Client: What chemical problem does this site on the DUF6876 domain-containing protein from Methylotenera sp. pose for a nanobody?

Consultant: It is mostly loops, with acidic groups beside aromatic and aliphatic ones, so a binder must cover greasy surface while satisfying polar neighbours. All binding effects discussed here come from structure prediction, as do the structures, and none from laboratory measurement.

Client: The target is MTLQEDLKQFTGTEHWHPFWLGTMHYTDGVKHFANTAGAYWFLDIVGTEVAELQADNPFISVELTVKDMKANIKATDGNGNTLWTRYIEFTDCPDGVYSFYLIDKVFLLTSEY

The starting nanobody, numbered sequentially, is QVQLVESGGGLVQAGGSLRLACIASGRTSRLFSMAWFRQAPGKEREFVAAIYSNSGTTYYGESVKGRFTISRDNAKNTVYLQMNRLKPEDTAVYFCAARRLPKKDVYSEGNYDFWGQGTQVTVSS

Folding the sequences together gives this model.
Amino acid sequence: MTLQEDLKQFTGTEHWHPFWLGTMHYTDGVKHFANTAGAYWFLDIVGTEVAELQADNPFISVELTVKDMKANIKATDGNGNTLWTRYIEFTDCPDGVYSFYLIDKVFLLTSEY
Amino acid sequence: QVQLVESGGGLVQAGGSLRLACIASGRTSRLFSMAWFRQAPGKEREFVAAIYSNSGTTYYGESVKGRFTISRDNAKNTVYLQMNRLKPEDTAVYFCAARRLPKKDVYSEGNYDFWGQGTQVTVSS
Repeated sequence: MTLQEDLKQFTGTEHWHPFWLGTMHYTDGVKHFANTAGAYWFLDIVGTEVAELQADNPFISVELTVKDMKANIKATDGNGNTLWTRYIEFTDCPDGVYSFYLIDKVFLLTSEY
Repeated sequence: QVQLVESGGGLVQAGGSLRLACIASGRTSRLFSMAWFRQAPGKEREFVAAIYSNSGTTYYGESVKGRFTISRDNAKNTVYLQMNRLKPEDTAVYFCAARRLPKKDVYSEGNYDFWGQGTQVTVSS
């Protein structure tokens, strides 16, 4: 079973987990992803770089694409317009495409929406 | 886990005003939004208004837009519905609802996790 398949089991959350800078909260599913994939660096990037876009963009879609230990992060609005991107030169995160929303400062898996 | 208790309902003459309150209690960790729905006798439950906890963004049903105002006091875990220029067709049981996460829309009752028992509003002509 892939990490992507595991994440689909998260359809809601019991807790809101505060990001350490207070710029957002994240769900149980996002926390599970960060723990399992060793991807708290990704939450750091979202909480610092993407979260500030929320003021002008109430709905943000975030996609993390990982292949061969390299990653791309892409943030789009609800209309498909690219807001922000970042290339990551090295990561231990498993290969895959991981999809999230950042809505009203809550970071959640698309399966929790 | 989360209990919602409505208050402020009653009998009022057409053209009058009422203010409903909904107090959230119990295990009141974070709630993404709170809303009001209403149900008249023999009718389906209808969306009235919603408010987001962080931004305070509001949404209104078309039949109440301009007459009703939803607001919140996060310190008291309370949401209010100010109802002005009331009409007999506003007569209904008004329900408070809350949800823990955003969902596809604010209008569908199936998208809300917690519900109050309701408070009766009766508008006489």

Each mutant is compared with the parent, the best design so far. What about the nanobody's Pro102→Gln in CDR3?

Consultant: Pro102 rests against the target's Ile103 and Leu108. The edit is predicted to be very harmful, leaving no reliable binding arrangement. Proline probably supplies both nonpolar contact and loop shape.

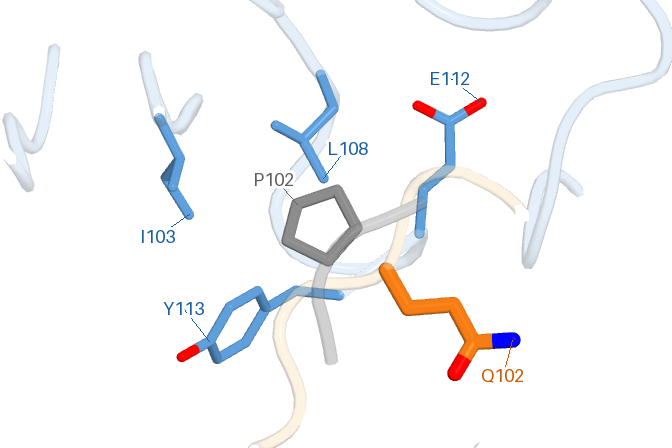
Pro102→Gln, overlaid on the parent's pose near target Ile103 and Leu108, with the old side chain gray, the new orange and target residues blue. Each close-up shows one of several predicted models, with close polar atoms joined by dashes; the discussion ignores those that don't recur across predictions.

Client: And Lys103→Leu, next door?

Consultant: Lys103 hydrogen-bonds to the target's Glu112 backbone and lies against Tyr113. Predicted affinity is far lower, and the placement is uncertain. Branched, uncharged leucine may suit this polar spot poorly.

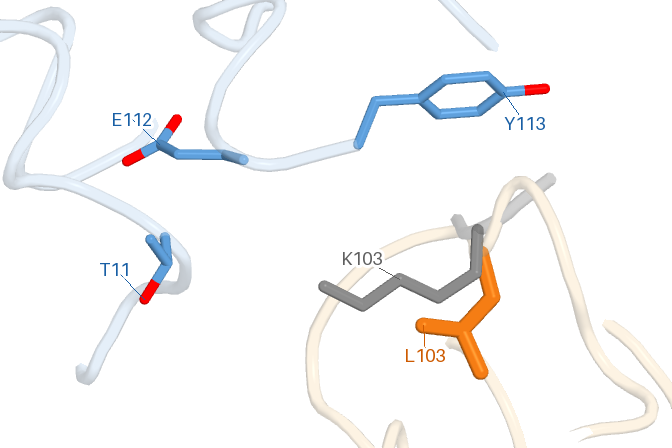
Lys103→Leu with target Glu112 and Tyr113.

Client: What does Arg100→His do in the same loop?

Consultant: Arg100 touches the target's Thr13 and Glu14 and makes a backbone hydrogen bond with Trp16. Histidine is predicted to be harmful. No dependable pose emerges; perhaps arginine's reach or charge matters beside Glu14.

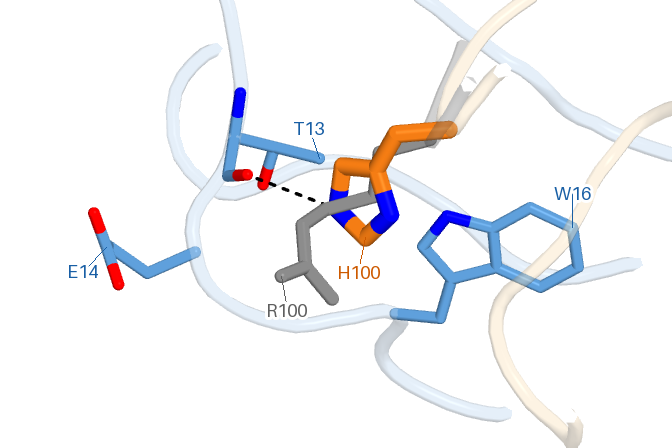
Arg100→His with target Thr13, Glu14 and Trp16.

Client: Suppose Tyr52→Glu, Ser55→Leu and Leu101→Gln come together.

Consultant: In CDR2, Tyr52 leans on the target's Asp104 and Ser55 hydrogen-bonds to it; Leu101 covers target Gly12, Thr13 and Thr27. This mutant has much lower predicted affinity and no trustworthy pose. Charge repulsion, a missing hydroxyl or lost nonpolar contact could each contribute.

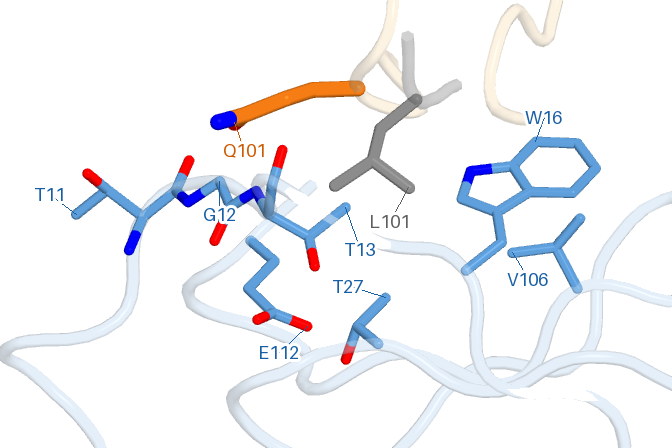
Leu101→Gln, overlaid on the parent's pose near target Gly12, Thr13 and Thr27.

Client: How about Arg30→Pro, Ser53→Tyr and Lys104→Arg?

Consultant: Arg30, in CDR1, contacts the target's Trp16 and hydrogen-bonds to His25. Ser53 grazes target Asp104, and Lys104 lies against Tyr113. The combination is predicted to be helpful and becomes the parent. Pro30 and Tyr53 both meet Trp16, while Arg104 stays on Tyr113. Two rings against the tryptophan may outweigh the lost hydrogen bonds to His25 and from Lys103 to Glu112, though no single edit can take the credit.

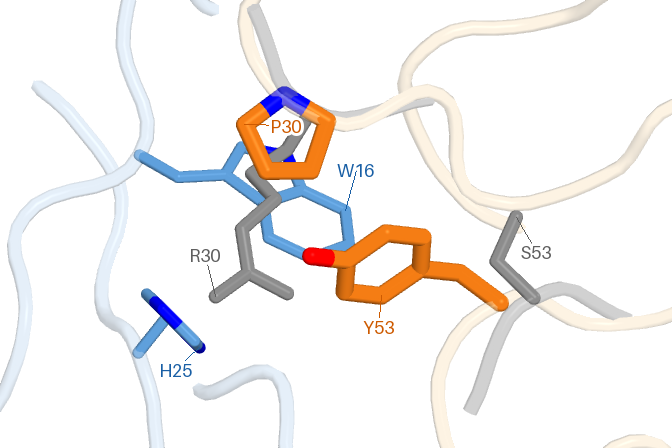
Arg30→Pro and Ser53→Tyr with target Trp16 and His25.

Client: On that parent, what about Pro102→Gly?

Consultant: Here too, proline sits against the target's Ile103 and Leu108. Predicted affinity drops sharply, with no convincing pose. Glycine likely sacrifices both contact and stiffness.

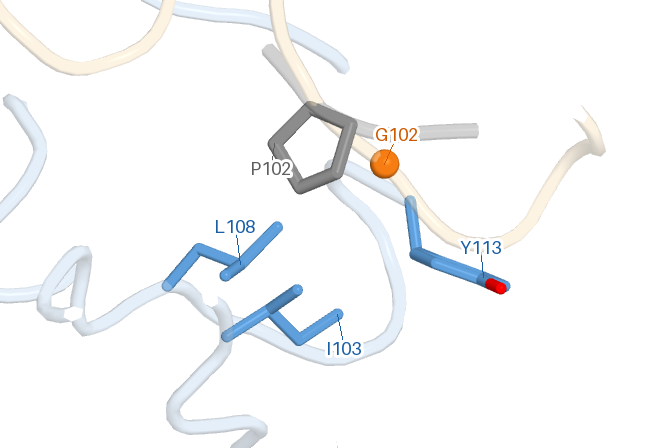
Pro102→Gly, overlaid on the parent's pose near target Ile103 and Leu108.

Client: And Pro102→Ile?

Consultant: It replaces the same ring on that nonpolar patch, and is predicted to be very harmful. Again the placement is unreliable. Since polar, tiny and greasy replacements all fare badly, proline's particular geometry seems to matter.

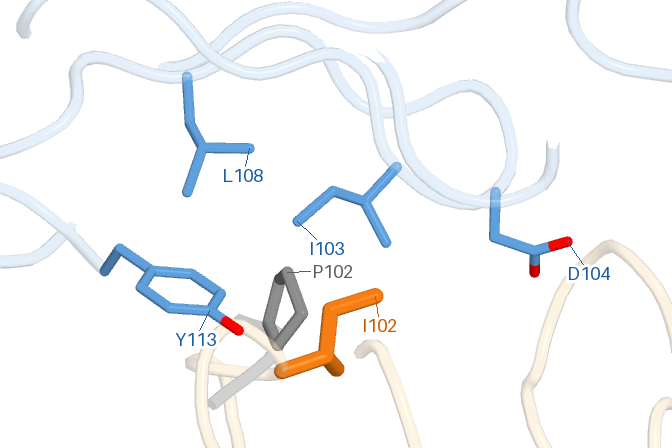
Pro102→Ile, overlaid on the parent's pose near target Ile103 and Leu108.

Client: What if Pro30→Arg restores the original residue?

Consultant: Pro30 rests on the target's Trp16. With arginine, predicted affinity is far lower and the pose is in doubt. That suggests proline matters in this parent, perhaps by shaping CDR1.

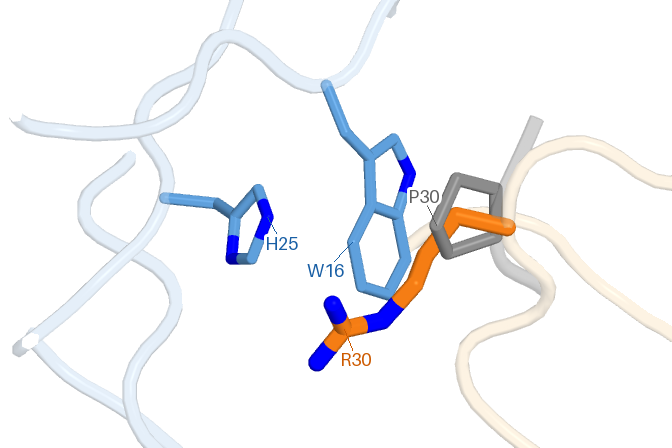
Pro30→Arg with target Trp16 and His25.

Client: What happens with Arg27→Leu in CDR1?

Consultant: Arg27 forms a salt bridge with the target's Glu14. Predicted affinity is higher, so this edit is carried forward. Leu27 makes no lasting target contact, but the nanobody's Thr28 gains a hydrogen bond to the Glu14 backbone. An exposed salt bridge can be worth little, and removing it may let the loop settle.

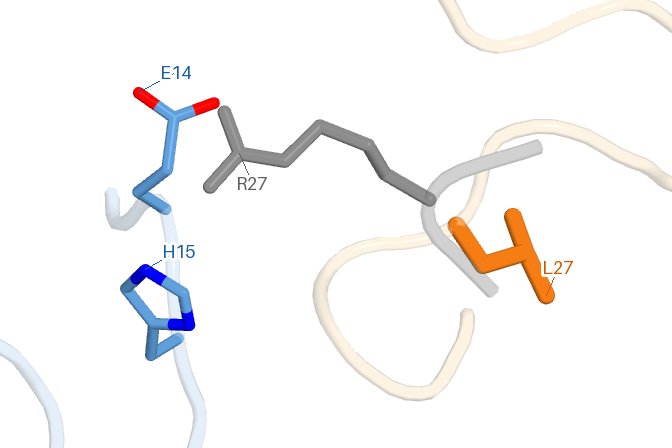
Arg27→Leu with target Glu14 and His15.

Client: Take Pro30→Thr, Arg100→Phe and Arg104→Pro.

Consultant: Pro30 touches the target's Trp16, Arg100 hydrogen-bonds with Thr13 and Trp16, and Arg104 contacts Tyr113. Together the edits are predicted to be very harmful, yielding no credible pose. Two loops change and two positive charges disappear, so the cause cannot be singled out.

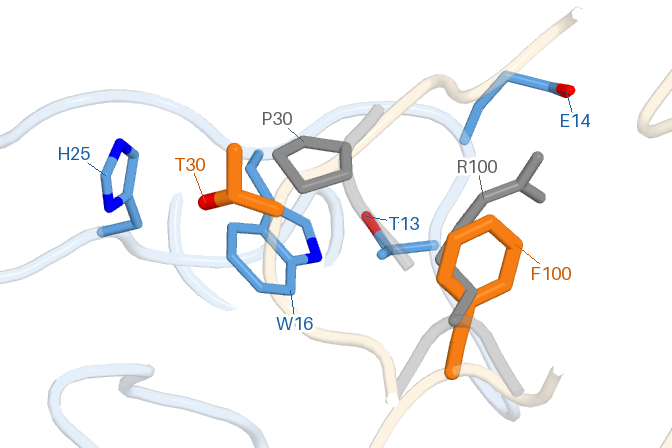
Arg100→Phe and Pro30→Thr, overlaid on the parent's pose near target Thr13, Glu14 and Trp16.

Client: And Phe32→Gly in CDR1?

Consultant: Phe32 contacts the target's Trp16, Ile103, Asp104 and Val106. Removing its ring is predicted to be helpful, giving a new parent. Gly32 only brushes the target, but Tyr53 gains a backbone hydrogen bond with Asp104, Leu101 reaches Trp16, and Pro102 meets Asp104. Contacts with target Gly12, Glu14 and Leu108 are lost. The bulky ring may have been keeping neighbouring loops from seating well.

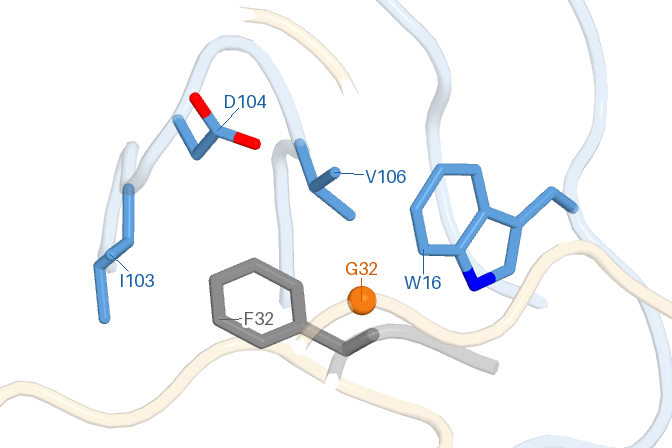
Phe32→Gly with target Trp16, Ile103, Asp104 and Val106.

Client: What of Ser29→Trp, Tyr52→Ser and Arg100→Ser?

Consultant: Ser29 nestles against the target's His15 and Trp16, Tyr52 against Asp104, and Arg100 bonds with Thr13 and Trp16. Predicted affinity falls a long way. Trp29 contacts Glu14 instead, both new serines hardly reach the target, and Thr28 loses its hydrogen bond. Arg104 gains bonds to target Gly78 and Asn79, apparently too little compensation.

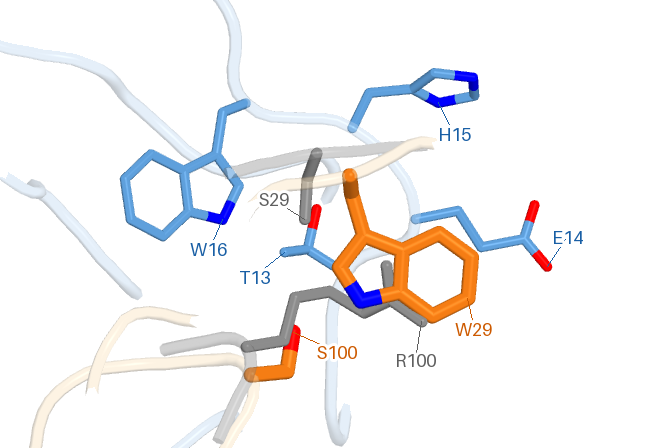
Ser29→Trp and Arg100→Ser with target Thr13, Glu14, His15 and Trp16.

Client: How does Leu101→Ile fare?

Consultant: Leu101 touches the target's Thr13, Trp16, Thr27 and Glu112. The swap is predicted to be harmless, with no clear gain, so leucine stays. Ile101 keeps Thr13 and Glu112 but trades the others for Leu108, and Arg100 loses its backbone bond with Trp16. Either aliphatic shape seems to fit.

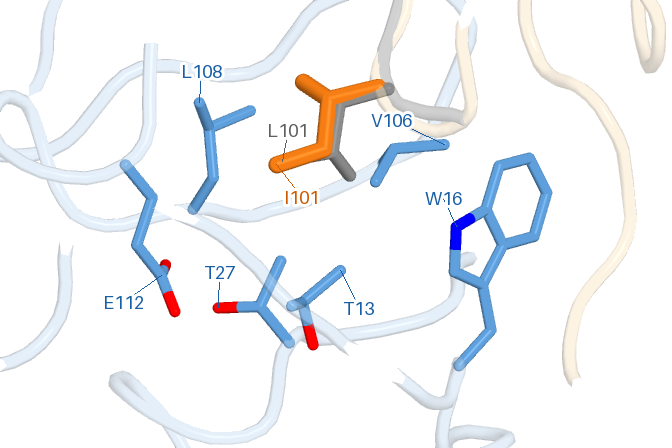
Leu101→Ile with target Thr13, Trp16, Thr27, Leu108 and Glu112.

Client: Consider Gly32→Glu, Arg99→Gln and Arg104→His.

Consultant: Gly32 skims the target's Trp16 and Asp104, and Arg99 skims Glu112 and Tyr113. Arg104 touches target Phe59 and makes a backbone hydrogen bond with Tyr113. The set is predicted to be very harmful. Glu32 puts negative charge beside Asp104, Gln99 has no stable contact, and His104 keeps the Tyr113 bond but leaves Phe59. Leu101 and Pro102 also lose some contacts. Repulsion and crowding are plausible, but the edits are not separated.

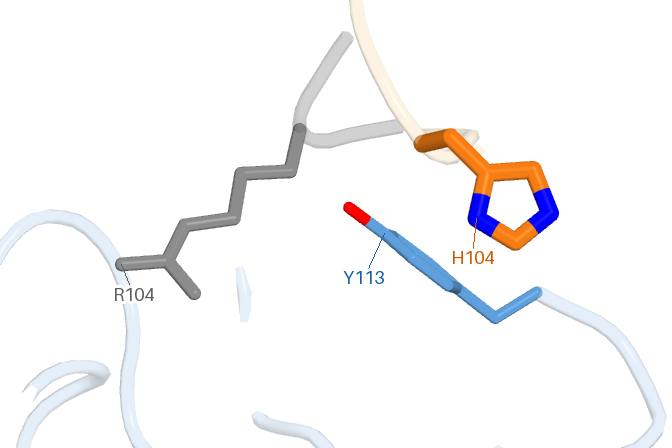
Arg104→His with target Tyr113, the parent overlaid on the mutant's pose.

Client: Does Pro30→Arg behave differently on the current parent?

Consultant: Proline still lies on the target's Trp16, and predicted affinity is again lower, though less drastically. Arg30 keeps that contact, and Arg104 gains a hydrogen bond to target Asn79. The contacts do not explain the decline; lost loop rigidity might.

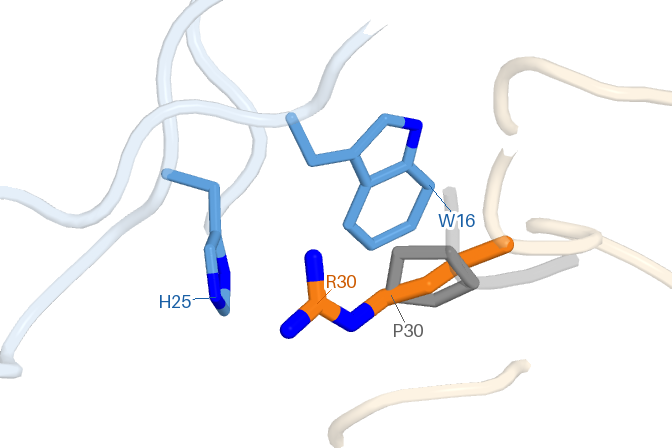
Pro30→Arg with target Trp16 and His25.

Client: What about Thr28→Pro, Ser29→Ala and Tyr53→Trp?

Consultant: Thr28 bonds to the target's Glu14 backbone, Ser29 touches His15 and Trp16, and Tyr53 meets Trp16 and Asp104. Much lower predicted affinity results. Pro28 and Ala29 lose regular contact, Trp53 keeps only the backbone bond with Asp104, and Arg100 loses its bond with Trp16. Arg104 reaches Asn79, but the hold around Trp16 appears to loosen collectively.

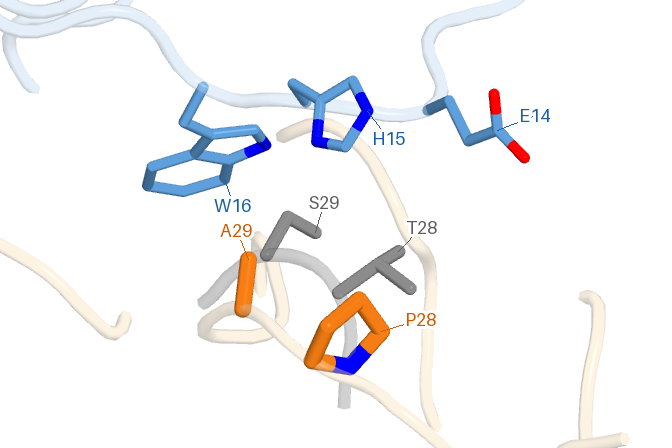
Ser29→Ala and Thr28→Pro with target Glu14, His15 and Trp16.

Client: And Tyr53→Asp by itself?

Consultant: Tyr53 lays its ring on the target's Trp16 and has a backbone hydrogen bond with Asp104. Aspartate is predicted to be harmful. The bond survives and Arg104 gains one to Asn79, but the ring contact disappears. That loss, perhaps with repulsion from Asp104, is the likely cause.

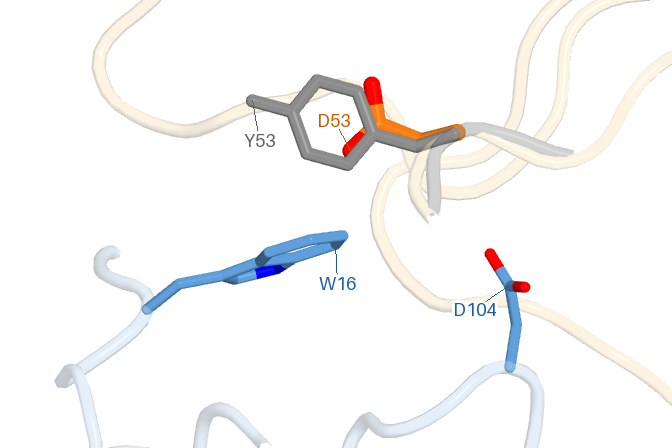
Tyr53→Asp with target Trp16 and Asp104.

Client: Which design comes out best overall?

Consultant: The one carrying Arg27→Leu, Arg30→Pro, Phe32→Gly, Ser53→Tyr and Lys104→Arg. Its predicted affinity is far higher than the starting design's, and its interface is modelled with confidence.

Its sequence is QVQLVESGGGLVQAGGSLRLACIASGLTSPLGSMAWFRQAPGKEREFVAAIYYNSGTTYYGESVKGRFTISRDNAKNTVYLQMNRLKPEDTAVYFCAARRLPKRDVYSEGNYDFWGQGTQVTVSS

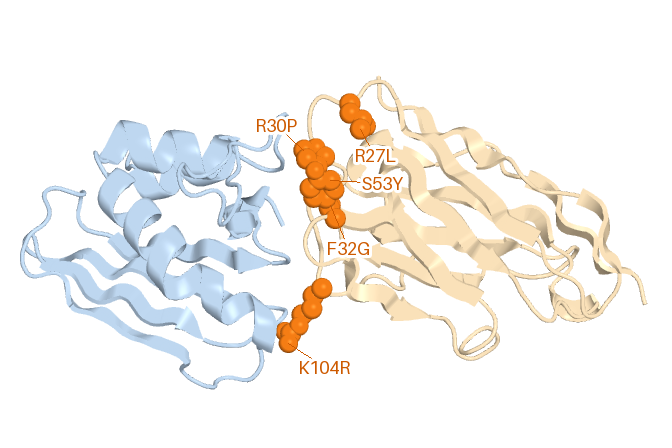
The final complex, target pale blue and nanobody pale orange, with side chains that differ from the start as orange spheres.

Client: So what does this target want from a binder?

Consultant: The predictions favor surrounding the target's Trp16 with the binder's Pro30, aromatic Tyr53 and an aliphatic residue at 101, while Thr28, Ser29 and Arg100 hold the stretch from Thr13 to Trp16. Target Asp104 takes hydrogen bonds from Tyr53, Asn54 and Ser55, with Tyr52 alongside. Binder Pro102 covers target Ile103 and Val106, and the long, basic Lys103 and Arg104 meet Tyr113.

They also favor glycine at binder position 32 and leucine over the salt-bridging arginine at 27. The things to avoid are replacing either proline, giving up Arg100 or Lys103, and probably placing acidic side chains near the target's Asp104.